# Fitting an antibody Fv to the ribonuclease VapC

The surface this antibody covers on VapC, a bacterial ribonuclease, has varied terrain. Helices present a mix of hydrophobic and charged side chains, loops add several acidic residues, and a strand near the C-terminus offers backbone groups for hydrogen bonding.

The target sequence: MNVVDSSGWLEYFADGPNAQFFAGAIEATDKLLVPAISVAEVFKRVLQQRSEDEALQAVALMRQGTMVELDFSLALHAAKLGHELKLPLADSIILATARAHDATLFTQDSDFEGIEGVQFISKQP

The starting Fv: VH: EVQLVQSGAEVKKPGSSVKVSCKASGGTRINYAASWVRQAPGQGLEWMGGINSKKDIINYAQKFQGRVTITADESTSTAYMELSSLRSEDTAVYYCARLFNNDGGLSYTSWGQGTLVTVSS VL: NFMLTQPHSVSESPGKTVTISCTRSSGDIYIYMLYWYQQRPGSAPTTVIYRGRPGDSGVPDRFSGSIDSSSNSASLTISGLKTEDEADYYCQSSDDYVYYRVFGGGTKLTVL

Here is the predicted structure of the unmutated complex.
């Protein structure tokens, strides 16, 4: 199973230098888990940078994976992980979702660098 | 091919301190995470503590709190463990274990060769 | 705050399959990172399994891992057992509360 954080989704949609790194995880939709918070983050970013129509298209593509909601148990685990690993709240929810489903997290966000179960690639300028 | 090379064996007297080094070389990326683990003769593995210098996280096992100090020097890719107030039961092989990222690859743990510390009167 | 319990020893004949268990006393084993390490006599440990996958050290495909949430346990399975597999095997997991790692007591595998 695979999880892609917002940094990976945005890179993929922008067809950026690292888009191919994320394409394998995103396009294998039968193995793709999508944390609900990633939908919010991607929608907000695309809305800010482009248009609502493009933001809706982006999240419609994300919805081809299996959506994972933030329930009470996952929220508590995310809080513990974020405290332990000094992660922002959104990042901690994404990591907790990946760990709860034994999934690999694909990212170019340096906050995840050096965390177990993460495939990290350096963002290109 | 990341390699972890530890400092050489040491013989120490009770009440003294020892500082063991662990230098990383090779690989495309070092993530500054290091754990220290010891193994007394005929015994299992015992976690002592760890550091992630990029996130300023340092944790010690409760058993060693107050006696162990773990540091890292990012410029030389070297982690250190210092154990003070040595006792005969501190005689053990001391291992460093470090988490690495290869850029675009899955993070993995590699182990140093071990450092024998003998505490005798 | 938690313990990992392993059998003290297991043995089996070459060519057979052996399973080594690791039971976590508290906290869901499924949520935390779990590793299996192999240690041959006189050598440093090596990672053999990471969350049910082979480690990065070139471990043969005949090594596999699994997690059983109902029993809060993990298993290392070695099929096609070879004499070179004779070693001590340790599981390791973490505890979020104290940001702390724990090893199991180790299991001596004998290949007869």
């Amino acid at each position: 199973m695979n999880v892609v954080d917002s940094s990976g989704w945005l890179e993929y949609f922008a067809d950026g230098p690292n888009a191919q790194f994320f394409a394998g995880a995103i396009e294998a939709t039968d193995k793709l888990l999508v944390p609900a918070i990633s939908v919010a983050e991607v929608f907000k970013r695309v809305l800010q940078q482009r248009s609502e129509d493009e933001a809706l298209q982006a999240v419609a593509l994300m919805r081809q994976g299996t959506m994972v909601e933030l329930d009470f148990s996952l929220a508590l685990h995310a809080a513990k992980l974020g405290h332990e690993l000094k992660l922002p709240l959104a990042d901690s929810i994404i990591l907790a979702t990946a760990r709860a489903h034994d999934a690999t997290l694909f990212t170019q966000d340096s906050d995840f660098e050096g965390i177990e179960g993460v495939q990290f690639i350096s963002k290109q300028p | 091919e990341v390699q972890l090379v530890q400092s050489g064996a040491e013989v120490k007297k009770p009440g003294s301190s020892v500082k063991v080094s662990c230098k990383a070389s090779g690989g495309t990326r070092i993530n500054y995470a290091a754990s220290w683990v010891r193994q007394a003769p005929g015994q299992g593995l015992e976690w002592m503590g760890g550091i992630n210098s990029k996130k300023d996280i340092i944790n010690y096992a409760q058993k060693f709190q107050g006696r162990v100090t773990i540091t890292a020097d990012e410029s030389t890719s070297t982690a250190y463990m210092e154990l003070s107030s040595l006792r005969s039961e501190d005689t053990a092989v001391y291992y460093c274990a470090r988490l690495f990222n290869n850029d675009g690859g899955l993070s993995y743990t590699s182990w140093g060769q071990g450092t024998l510390v003998t505490v005798s009167s | 705050n938690f313990m990992l319990t392993q059998p003290h020893s297991v043995s089996e004949s070459p060519g057979k399959t052996v399973t080594i268990s690791c039971t976590r006393s508290s906290g869901d084993i499924y949520i935390y990172m779990l590793y299996w390490y192999q240690q041959r006599p006189g050598s440093a440990p090596t990672t053999v399994i990471y969350r049910g996958r082979p480690g990065d050290s070139g471990v043969p495909d005949r090594f596999s891992g699994s997690i059983d949430s109902s029993s809060n346990s993990a298993s290392l399975t070695i099929s096609g057992l070879k004499t070179e597999d004779e070693a001590d095997y340790y599981c390791q997991s973490s505890d979020d509360y104290v940001y702390y790692r724990v090893f199991g007591g180790g299991t001596k595998l004998t290949v007869l």

Binder residues carry H: for the heavy chain or L: for the light chain, while target residues, such as H77, have no prefix. Numbering runs sequentially along each chain and follows no antibody scheme. Each variant is compared with the parent sequence, meaning the best design up to that point. All structures and binding effects here are computed, and only experiments could confirm them.

## H:K55R + H:N101L

H:K55R + H:N101L is predicted to render the binder less potent at binding the target. One mutation keeps a positive charge in CDR-H2, and the other replaces a small polar amide in CDR-H3 with a branched hydrocarbon. Neither the starting Fv nor this variant can be placed reliably on VapC, so contacts cannot explain the drop. The starting design remains the parent sequence.

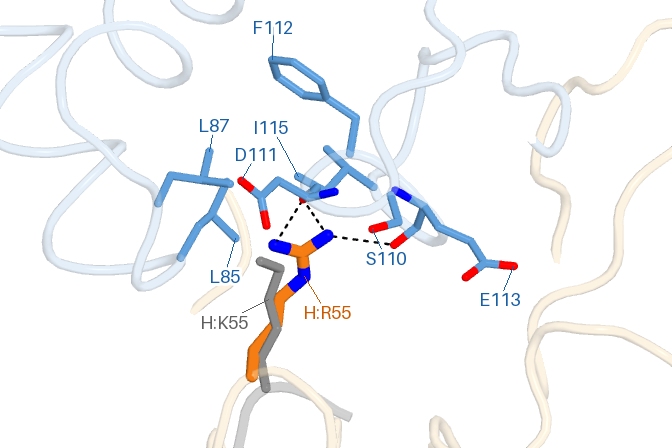
H:K55R is shown with target residues including L85, D111 and E113, with the old side chain in gray, the new one in orange and the target in blue. The close-ups each come from a single predicted structure, whose polar contacts are dashed; the text counts only contacts that most of the models share.

## H:R29F

For H:R29F, the model expects binding to hold about level. Trading a charged arginine for an aromatic ring is a substantial chemical change in CDR-H1, but the binding pose stays uncertain and offers no contacts to interpret. The mutation is not kept.

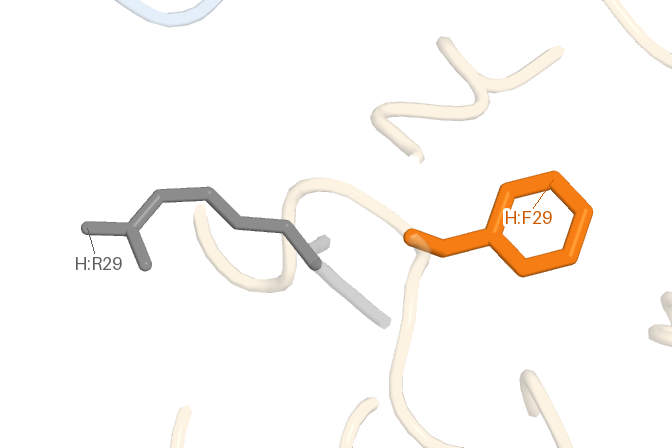
H:R29F is shown with the old binder laid onto the new pose and no target residue near enough to draw.

## L:Y30R + L:I31Y

L:Y30R + L:I31Y greatly improves predicted affinity for the target. With these neighboring CDR-L1 mutations, the Fv takes up a well-defined pose. L:Y31 rests against the helical residues H77 and A100, while L:R30 only grazes R99 and A100.

A tyrosine ring offers a broader, flatter face than isoleucine, which plausibly suits a histidine and a small alanine. The mutations arrive together, though, so neither can claim the gain alone. Both enter the parent sequence.

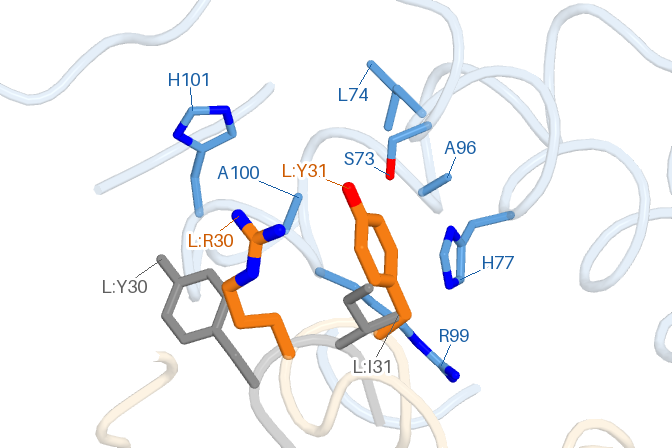
L:Y30R + L:I31Y is shown with target residues including L74, H77, R99 and A100.

## L:G52S

L:G52S renders the binder more potent in the model. The glycine in CDR-L2 makes only marginal contact with D102, whereas serine forms a hydrogen bond to it. A small hydroxyl is a natural partner for a nearby carboxylate and needs little extra room.

Contacts also appear elsewhere: H:I57 meets K86, H:L99 meets G114, and L:R53 bonds to the backbone of A103. This suggests that the whole Fv settles more closely. The serine is carried forward.

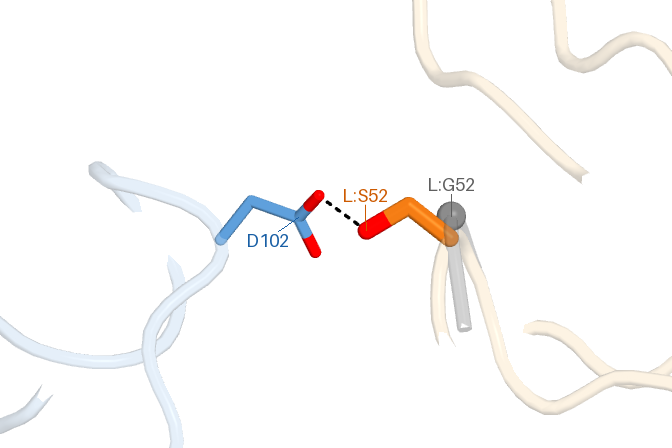
L:G52S is shown beside target residue D102.

## H:D103R + L:Y31W

For H:D103R + L:Y31W, the model expects binding to fall. In CDR-H3, H:D103 lies against I121 and S122 and hydrogen bonds to both the backbone and side chain of S122. Arginine finds no lasting contact there, and neighboring H:G104 loses its backbone bond with F120.

On the light chain, tryptophan keeps H77 and A100, reaches L74 and adds a hydrogen bond to H77, but the backbone bond to R99 goes. The heavy-chain losses look like the likelier cause, although this pair cannot establish that. Neither mutation is kept.

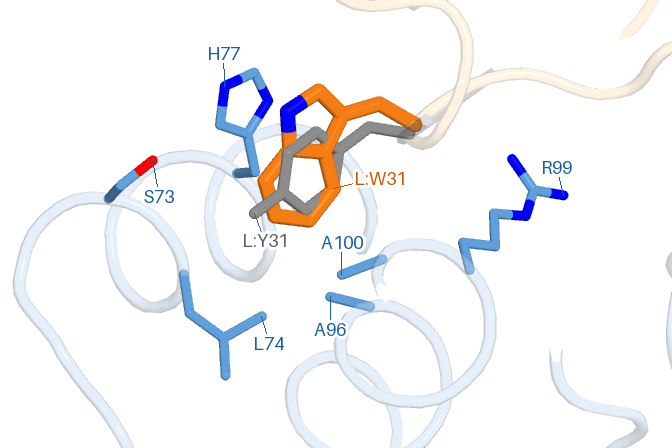
L:Y31W is shown with target residues including L74, H77, R99 and A100.

## L:Y31D

L:Y31D sharply weakens predicted affinity. Aspartate still touches H77 but gives up A100 and the backbone hydrogen bond to R99. Farther away, L:R53 stops packing against A103 and T104, and H:K55 loses its bond to the L85 backbone.

A short, charged side chain probably cannot cover this partly hydrophobic patch, and stripping water from it is costly. As a lone mutation, it shows that this position matters in its own right. Tyrosine stays.

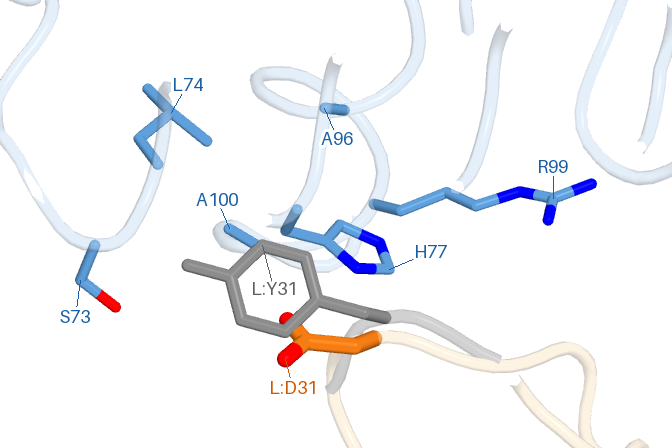
L:Y31D is shown with target residues including H77, A96, R99 and A100.

## L:M33P + L:R53Y

L:M33P + L:R53Y is predicted to make the Fv a more potent binder. In CDR-L1, methionine only brushes R99 and E116, while proline sits snugly against both. Its ring also restricts the backbone, which may steady the loop.

In CDR-L2, tyrosine retains the bond to the D102 backbone and the packing against T104. It gives up arginine's salt bridge with D102, its contacts with A103 and its hydrogen bond to T104. Meanwhile H:L106 gains contact with T104, and H:G104 loses a bond to Q119. Better shape fit may outweigh the lost polar contacts, though each mutation's share is unknown. Both join the parent sequence.

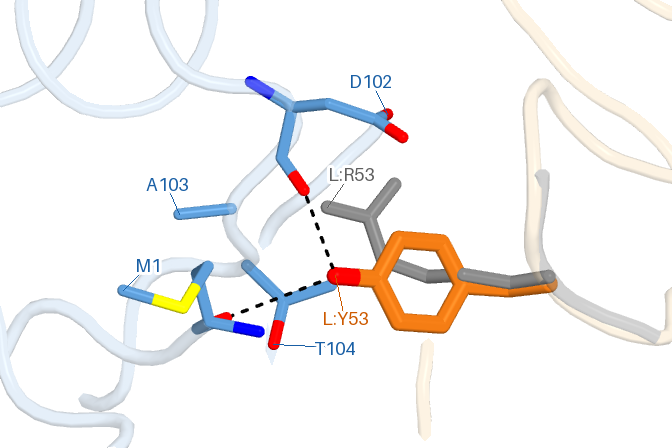
L:R53Y is shown with target residues M1, D102, A103 and T104.

## H:I57Y

With H:I57Y, binding is expected to fall. The CDR-H2 isoleucine nestles against L85 and K86, but tyrosine holds no consistent contact with the target, and L:V98 also parts from E84. The long, rigid ring may be unable to adopt an angle that suits this spot. The parent sequence keeps isoleucine.

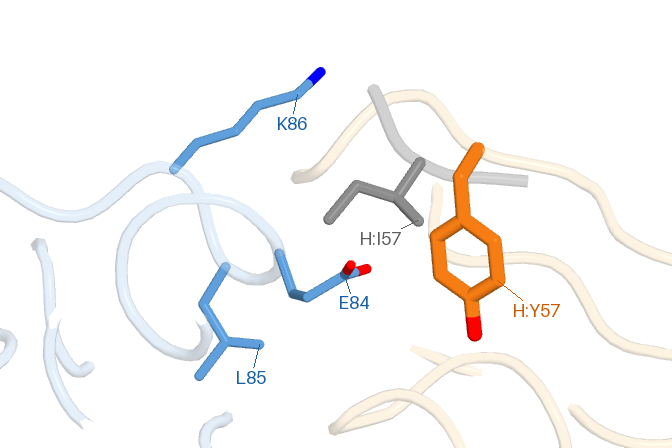
H:I57Y is shown with target residues E84, L85 and K86.

## H:N101M + L:P33F

H:N101M + L:P33F greatly weakens computed affinity. Methionine touches F120 just as asparagine does, but the surrounding CDR-H3 contacts shift. The backbone bond with F120 passes from H:G104 to H:G105, and H:L106 leaves T104. H:R29 also loses its hydrogen bond to S122.

In CDR-L1, phenylalanine merely skims R99, where proline fits against both R99 and E116. Either larger side chain could be disturbing its loop, and both mutations are dropped.

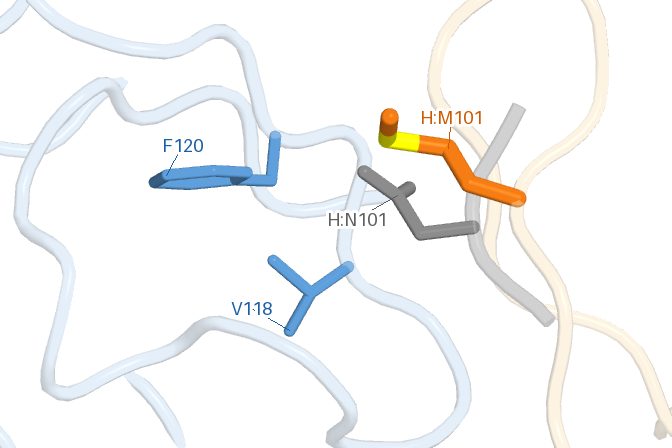
H:N101M is shown with target residues V118 and F120.

## L:Y50P + L:Y97F

L:Y50P + L:Y97F renders the binder far less potent in the model. The framework residue L:Y50 lies across E116 and G117, and proline loses touch with both. In CDR-L3, removing the hydroxyl from L:Y97 leaves only a glancing contact with E84.

The losses extend to the L:Y31 bond with R99, the L:Y53 bond with D102 and the H:L106 contact with T104. Proline may distort the backbone leading into CDR-L2, but its effect is not separated from that of L:Y97F. Both tyrosines remain.

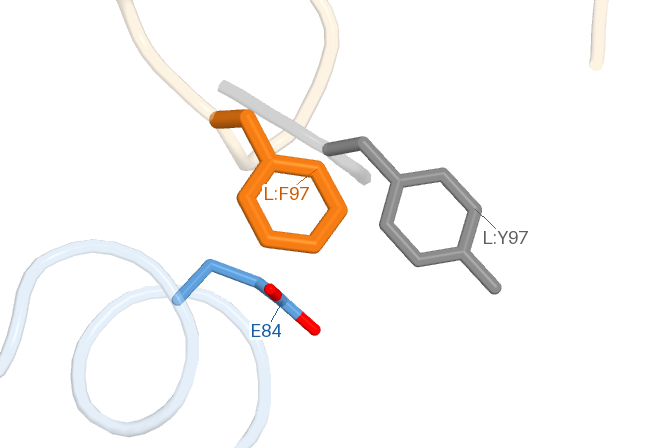
L:Y97F is shown beside target residue E84.

## H:N101M

For H:N101M alone, the model expects binding to fall steeply. Contact with F120 survives at the mutated position, yet H:G104 again loses its backbone bond with F120, H:L106 its contact with T104, and H:R29 its bond to S122.

Methionine therefore does serious harm without L:P33F. A hydrophobic residue looks attractive beside a phenylalanine, but its extra length probably pushes CDR-H3 out of alignment with the target strand. Asparagine is retained.

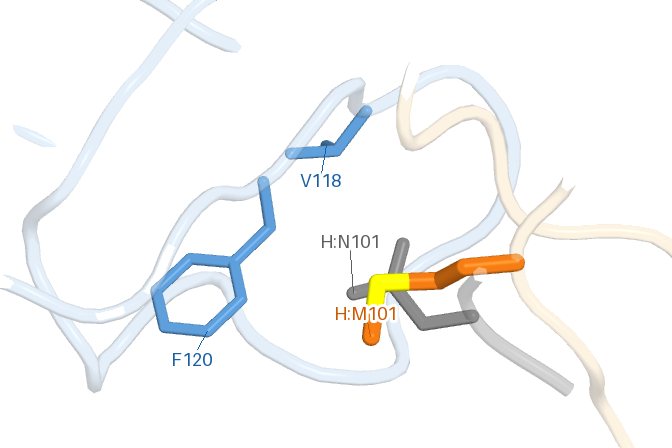
The single mutation H:N101M is shown with target residues V118 and F120.

## H:D56R + H:N101S

H:D56R + H:N101S leaves predicted affinity about as it is. In CDR-H2, the backbone hydrogen bond from H:D56 to K86 gives way to a faint contact. Serine no longer reaches F120, while H:G104 gains a backbone bond to Q119.

Unless the two mutations offset each other, direct contact between H:N101 and F120 seems dispensable. Staying compact may matter more at this position. The parent sequence is unchanged.

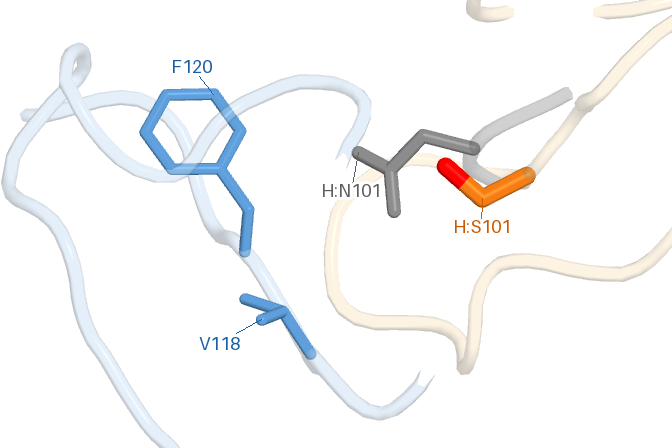
H:N101S is shown with target residues V118 and F120.

## H:D56W + L:Y50H

H:D56W + L:Y50H is predicted to render the binder much less potent. Tryptophan preserves the bond to K86, which is made through the binder's backbone. Histidine keeps E116 but loses tyrosine's contact with G117, and H:L106 comes away from T104.

New hydrogen bonds link H:G104 to Q119, H:S107 to the I115 backbone and L:Y53 to the A103 backbone, so the contacts do not fully explain so large a drop. The smaller ring may cover G117 poorly, or the bulky tryptophan may carry a cost of its own. Neither is carried forward.

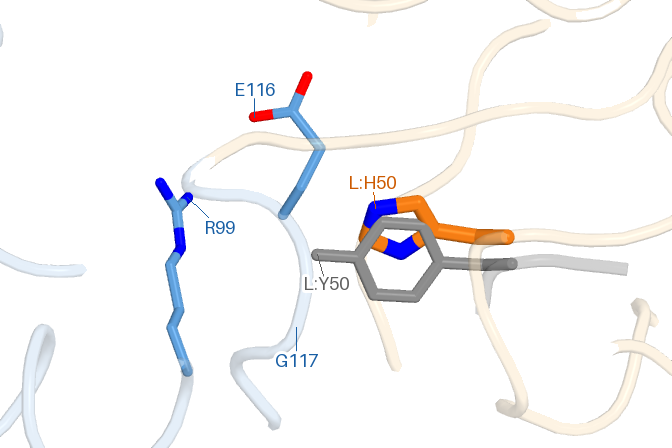
L:Y50H is shown with target residues R99, E116 and G117.

## L:Y31I + L:D96Q

For L:Y31I + L:D96Q, the model expects binding to decline. In the current parent sequence, L:Y31 spreads over L74, H77, A96 and A100. Isoleucine retains only H77 and the backbone bond to R99.

In CDR-L3, neutral glutamine gives up aspartate's salt bridge with K80 and leans against E84 instead. L:D28 picks up H77 and L:Y32 bonds to K80, but these apparently do not make up for the lost coverage and charge pairing. Both mutations are set aside.

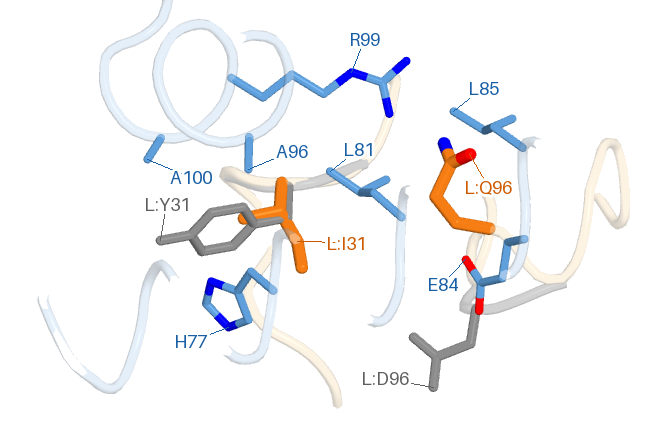
L:Y31I + L:D96Q is shown with target residues including H77, E84, R99 and A100.

## H:L99Y + H:L106F

H:L99Y + H:L106F weakens modeled affinity for the target. Both CDR-H3 leucines become larger aromatics, yet both touch less of VapC. H:L99 fits against G114, I115 and E116, where tyrosine scarcely reaches E116. H:L106 spans T104, G117 and Q119, where phenylalanine keeps only Q119.

Elsewhere, H:Y32 meets G114 and H:K55 packs against L85, while H:R29 loses S122 and L:V98 loses E84. Branched side chains seem to follow this surface better than flat rings, at one of these positions at least. The leucines stay.

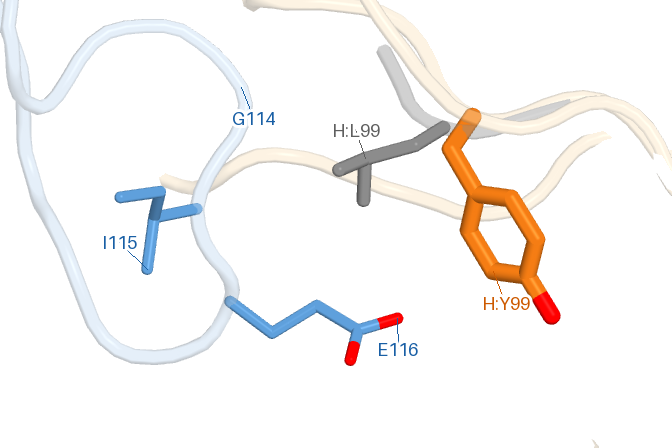
H:L99Y is shown with target residues G114, I115 and E116.

## H:I57R

H:I57R is predicted to leave the binder about as potent as before. Arginine loses isoleucine's contact with L85 but still lies along K86, and it adds a hydrogen bond to the E84 backbone. It also brings its positive charge close to that of K86.

Neighboring H:K54, H:K55 and H:D56 lose hydrogen bonds to S110, D111 and K86, respectively. In return, L:D96 gains contact with E84 and a salt bridge with R99, and H:G104 bonds to Q119. The changes appear to cancel, and the mutation is not adopted.

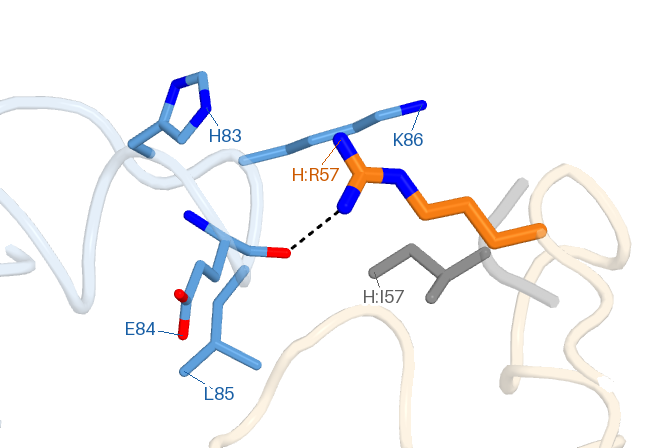
H:I57R is shown with target residues H83, E84, L85 and K86.

## The final design

The best design in the series carries L:Y30R + L:I31Y + L:M33P + L:G52S + L:R53Y, with the heavy chain unchanged. It is predicted to bind far better than the starting Fv, and its interface is modeled with confidence.

The final Fv: VH: EVQLVQSGAEVKKPGSSVKVSCKASGGTRINYAASWVRQAPGQGLEWMGGINSKKDIINYAQKFQGRVTITADESTSTAYMELSSLRSEDTAVYYCARLFNNDGGLSYTSWGQGTLVTVSS VL: NFMLTQPHSVSESPGKTVTISCTRSSGDIRYYPLYWYQQRPGSAPTTVIYRSYPGDSGVPDRFSGSIDSSSNSASLTISGLKTEDEADYYCQSSDDYVYYRVFGGGTKLTVL

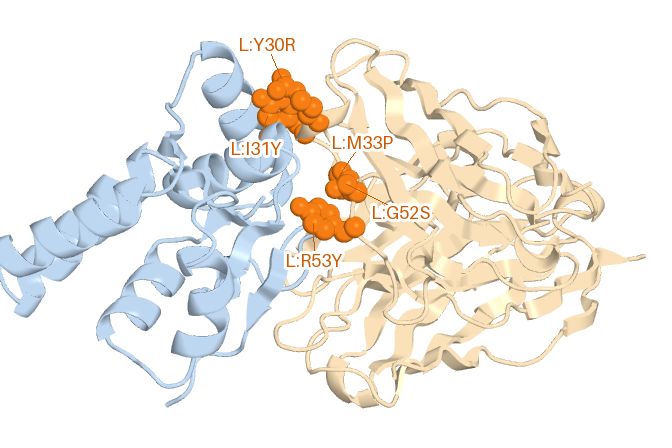
The whole final complex is shown with the target in pale blue, the binder in pale orange and the side chains that differ from the start as orange spheres.

## What VapC wants from a binder

On the helical patch formed by L74, H77, A96 and A100, the predictions favor a broad aromatic side chain, supplied by L:Y31. They also favor a small hydrogen bond donor, L:S52, beside D102. L:P33 against R99 and E116 and L:Y53 against T104 are supported as a pair. The modeled interface also has L:Y50 covering E116 and G117, and it matches charges through L:D96 with K80, L:R51 with D102, L:R101 with E116, and H:R29 and H:K54 with E113, although no variant isolates these contacts.

Along the C-terminal strand, the predictions favor a CDR-H3 that pairs backbone to backbone, H:G104 with F120 and H:S107 with V118. That arrangement goes with a compact side chain like that of H:N101, the branched H:L99 and H:L106, and H:D103 bonding to S122. Beside K86, H:I57 serves well and a flexible arginine is tolerated.

The clearest things to avoid are aspartate in place of L:Y31, methionine in place of H:N101 and tyrosine in place of H:I57. Paired mutations also argue against replacing L:Y50, reversing the charge of H:D103 or turning both CDR-H3 leucines into aromatics. In these predictions, added bulk often costs contacts elsewhere, and the favored side chains fill their own patch while leaving the neighboring loops in place.